The target is the probable endoribonuclease HigB1 of Mycobacterium tuberculosis. The site considered here combines a loop near its N-terminus with a helix and the loop that follows it.

Target sequence: MPPPDPAAMGTWKFFRASVDGRPVFKKEFDKLPDQARAALIVLMQRYLVGDLAAGSIKPIRGDILELRWHEANNHFRVLFFRWGQHPVALTAFYKNQQKTPKTKIETALDRQKIWKRAFGDTPPI

The binder is a nanobody, which starts as: QLQLVESGGGLVQAGGSMRLSCAASRNIANYLMGWHRQAPGKQRELVAKIDGTSTSYADSVKGRFTISRDNTKNTVYLQMNSLKVEDTAVYYCAALNKGLLKAYWGQGTQVTVSS

Residues are numbered sequentially along each chain, without an antibody numbering scheme. Nothing here has been measured: all structures and effects on binding are computed. Each variant is made from the best design so far, called the baseline, and compared with it. The first baseline is the starting nanobody, which cannot be placed reliably on the target.

With K98N, in CDR3, the nanobody likely ranks below the baseline as a binder. The substitution trades a long, positive side chain for a short, neutral amide. Neither design has a dependable position on the target, so contacts cannot explain the difference. K98 stays.

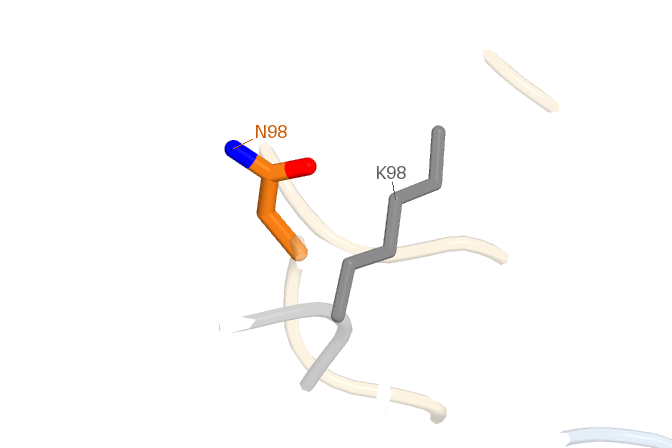
K98N, with the old binder laid onto the new pose, the old side chain gray and the new one orange; target residues, blue in close-ups, are too distant to be drawn. Here and below, any dashes link polar atoms that lie close in one sampled model; some don't hold up in repeat predictions, and the text doesn't count them.

Relative to the baseline, K102S in CDR3 seems to favor complex formation strongly. A well-defined complex now appears in the prediction, with S102 resting against target T11 and hydrogen bonding to it. A small hydroxyl side chain suits a close approach to threonine, whereas lysine may be too long to fit there. This variant becomes the baseline.

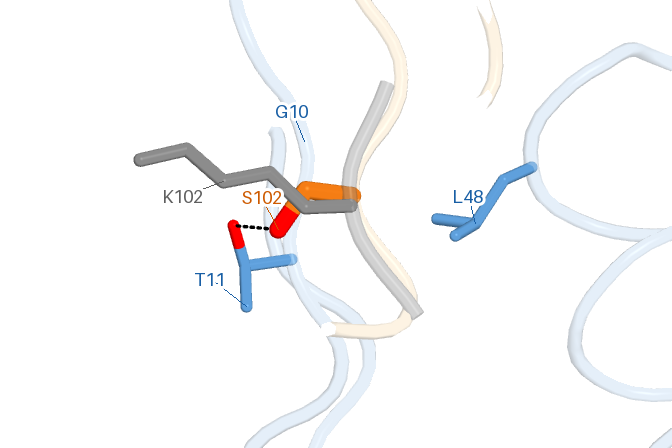
K102S, shown with target G10, T11 and L48.

Think of Y104L, at the end of CDR3, as a predicted upgrade to binding. The tyrosine lies against target M9, while leucine touches A7 and A8 as well, and binder S102 gains contact with M9. The smaller aliphatic side chain probably lets CDR3 settle closer along the target's N-terminal loop. Y104L is carried forward with K102S.

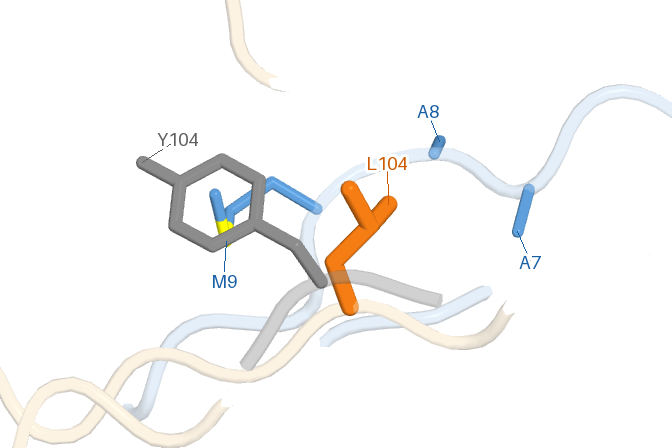
Y104L, shown with target A7, A8 and M9.

Under K49N, in CDR2, the interface is expected to become much weaker. Binder K49 forms a salt bridge with target D51, although it also sits near the positive charge of target R46. Asparagine removes both the attraction and the repulsion, and the variant has no reliable binding position. The salt bridge apparently outweighs the nearby like charge, and K49 is retained.

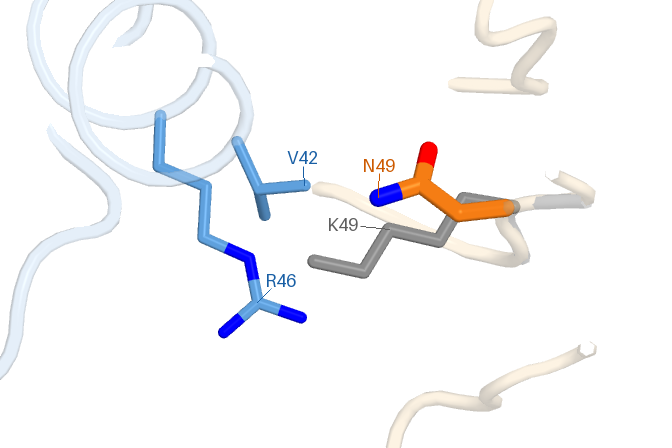
K49N, with the old binder laid onto the new pose, near target V42 and R46.

With L101I, in CDR3, predicted binding weakens sharply. L101 nestles among target W12 and F14 from the loop and I41, M44 and Q45 from the helix, while its backbone hydrogen bonds to that of W12. With isoleucine, the arrangement of the complex becomes uncertain. The two side chains are the same size, but isoleucine branches next to the backbone, which may spoil the fit or the backbone pairing. Leucine stays.

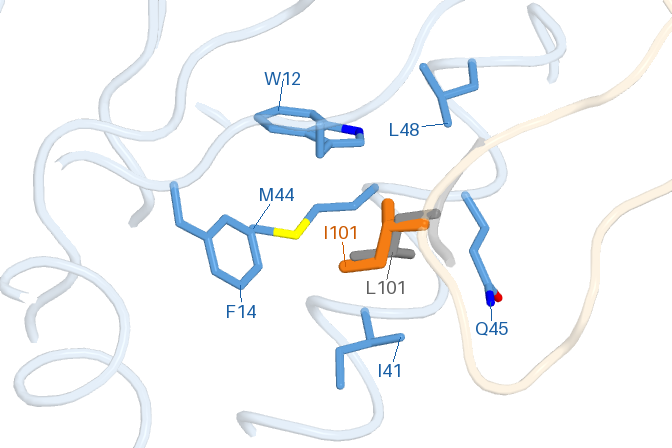
L101I, shown with target W12, F14, I41, M44, Q45 and L48.

K98L in the binder's CDR3, compared with the baseline, produces much looser modelled binding. In the baseline, K98 lies against target Q45 and hydrogen bonds to it through the binder's backbone. The leucine variant cannot be placed with confidence. Leucine could in principle make the same backbone bond, so lysine's reach, flexibility or charge probably matters. The substitution is dropped.

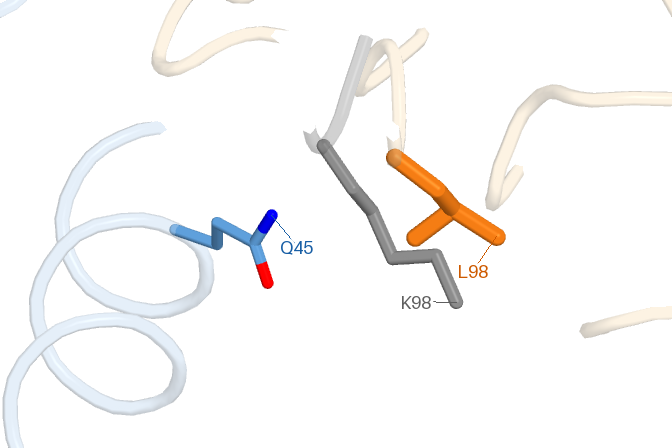
K98L, shown with target Q45.

With L101R, the nanobody likely ranks far below the baseline as a binder. Leucine's contacts with the target loop and helix give way to an ill-defined complex. Arginine brings a long, charged side chain to the largely nonpolar patch around target W12, F14, I41 and M44, where burying it would presumably be costly. The baseline is unchanged.

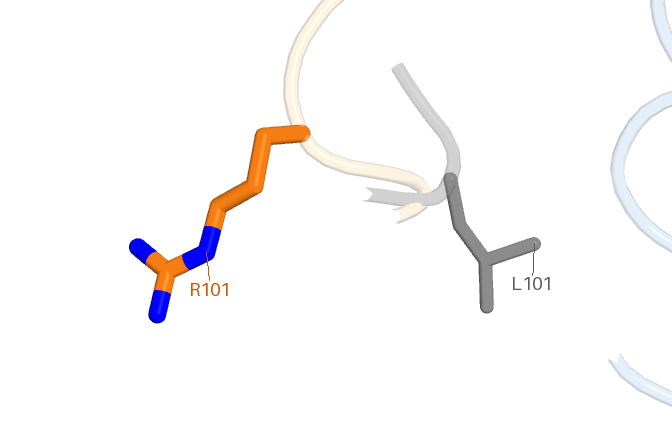
L101R, with the old binder laid onto the new pose and no target residue near enough to be drawn.

Relative to the baseline, K98S is predicted to disfavor complex formation strongly. Serine is polar, but it lacks the long hydrocarbon stem that lysine can lay against target Q45, and no convincing binding position emerges. Polarity alone seems no better a replacement for lysine than hydrophobicity alone. K98 is kept.

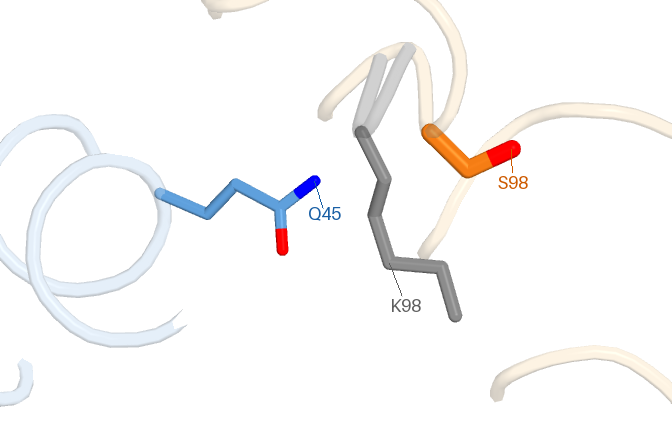
K98S, shown with target Q45.

Think of L101F as a downgrade to computed binding. Phenylalanine keeps the backbone bond to target W12 and touches the same residues as leucine. Elsewhere, binder R44 gains a hydrogen bond to the backbone of target P4, binder Y92 meets target P6, and binder G106 pairs its backbone with that of target A7. Meanwhile, binder S102 loses target M9 and binder L104 loses target A8. The larger ring may nudge CDR3 out of its preferred fit, and new contacts need not add up to a better interface. L101 remains.

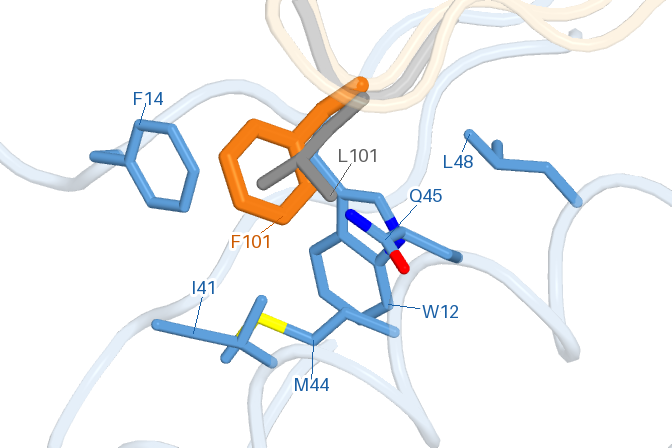
L101F, shown with target W12, F14, I41, M44, Q45 and L48.

Under S102P, the modelled interface becomes far weaker. Serine touches target M9 and T11 and hydrogen bonds to T11, whereas the proline variant has no settled position. Proline lacks both the hydroxyl and the backbone NH, and its ring may distort a stretch whose neighbors, binder L101 and A103, pair with the target backbone. Serine is retained.

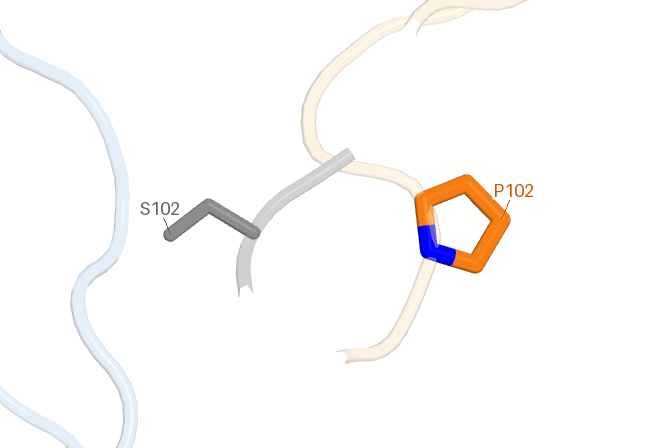
S102P, with the old binder laid onto the new pose and no target residue near enough to be drawn.

With A103M, in CDR3, predicted binding improves greatly. Alanine touches target L48 and makes a backbone-to-backbone hydrogen bond with target G10. Methionine keeps both and also reaches target M9 and V49, plausibly filling nonpolar space between loop and helix.

The binder also shifts on the target. Its L46 and L96 come against target V49, and its W105 against target A8. In exchange, binder K98 loses its hydrogen bond to target Q45, and binder S102 and L104 lose contact with target M9 and A8, respectively. The benefit may therefore owe something to the new seating as well. A103M joins the baseline.

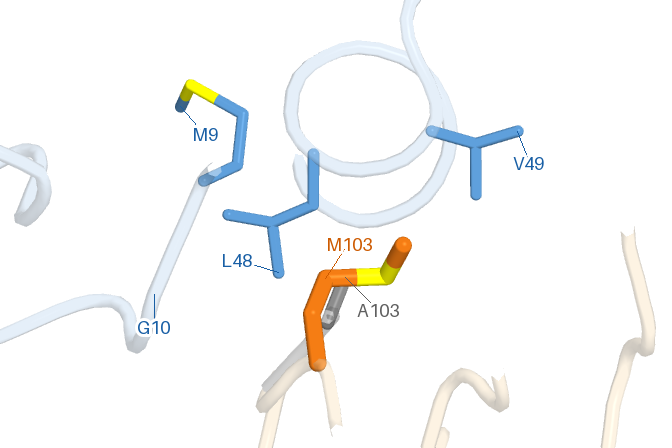
A103M, shown with target M9, G10, L48 and V49.

M103L, compared with this new baseline, produces roughly equivalent predicted binding. Leucine preserves the bond to target G10 and the contacts with L48 and V49, but gives up M9. Binder W105 loses its contact with target A8 and its hydrogen bond to the M9 backbone. In return, binder K98 regains its bond to target Q45, while binder L101 and L104 touch target I41 and M9, respectively. These changes appear to cancel, and methionine stays.

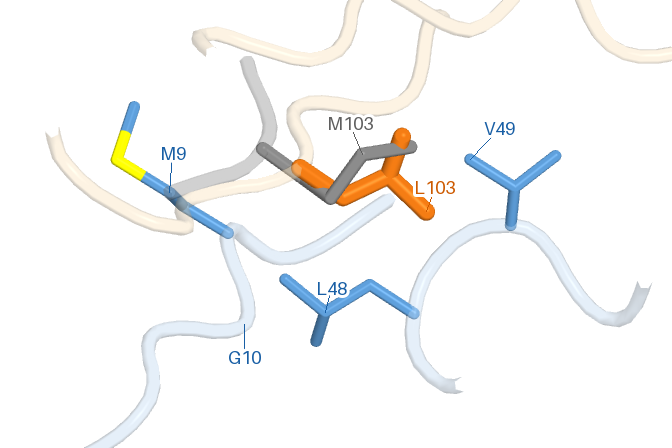
M103L, shown with target M9, G10, L48 and V49.

With N97D, in CDR3, the nanobody likely ranks far below the baseline. N97 has no consistent contact with the target, yet the nearly same-shaped aspartate leaves the binder's placement unresolved. The contacts do not explain this, though a negative charge might disturb the conformation of CDR3. N97 is kept.

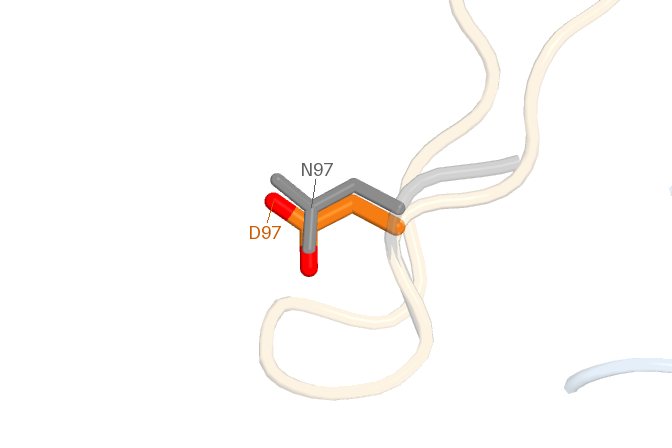
N97D, with no target residue near enough to be drawn.

Relative to the baseline, K98P seems to disfavor complex formation heavily. K98 still rests against target Q45 in the baseline, and with proline no trustworthy complex is predicted. Losing the long side chain could be responsible, as could the constraint on the loop's backbone. The substitution is not adopted.

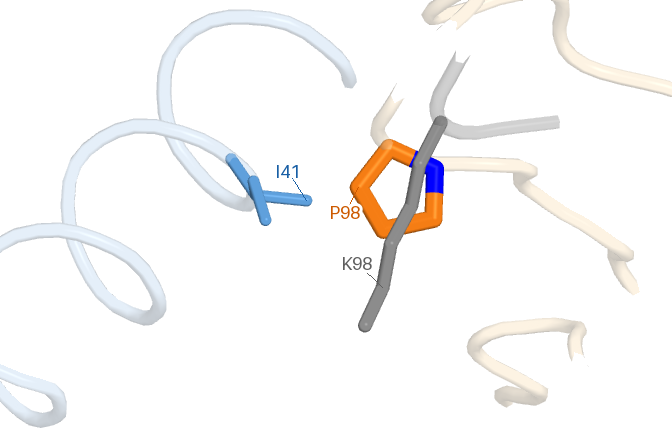
K98P, with the old binder laid onto the new pose, near target I41.

The best design overall carries K102S, Y104L and A103M. It has a confidently modelled interface and is predicted to bind far better than the starting nanobody.

Its sequence is: QLQLVESGGGLVQAGGSMRLSCAASRNIANYLMGWHRQAPGKQRELVAKIDGTSTSYADSVKGRFTISRDNTKNTVYLQMNSLKVEDTAVYYCAALNKGLLSMLWGQGTQVTVSS

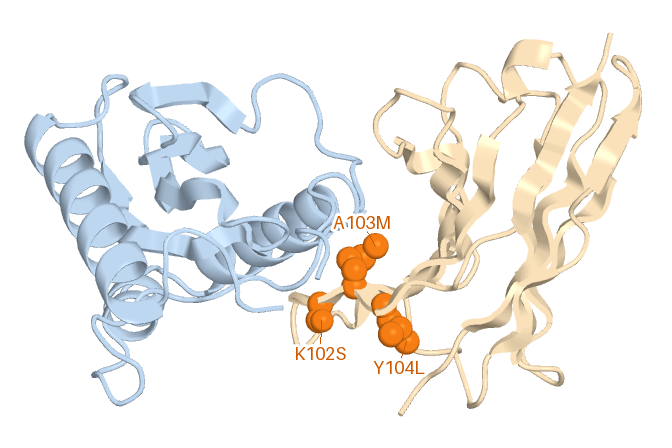
The whole final complex, with the target pale blue, the binder pale orange and the side chains changed by K102S, A103M and Y104L as orange spheres.

Against HigB1, the predictions favor a CDR3 that pairs its backbone with target G10 and W12 while setting nonpolar side chains between the N-terminal loop and the helix. Binder position 101 does best with leucine, ahead of aromatic, beta-branched or charged alternatives. Position 102 favors a small hydrogen-bonding serine beside target T11. Position 103 favors methionine or leucine, long enough to reach target V49 as well as L48. Leucine is preferred to tyrosine at 104, although it is not among the final interface contacts.

Around this core, the favored design covers target V49 with binder L32, L46 and L96, and forms salt bridges from binder K49 to target D51 and from binder R44 to target D5. Of these binder residues, only K49 is probed by a substitution. Lysine at 98, beside target Q45, outperforms every replacement tried. The predictions argue against removing the positive charge at 49, placing proline at 98 or 102, or introducing aspartate at 97.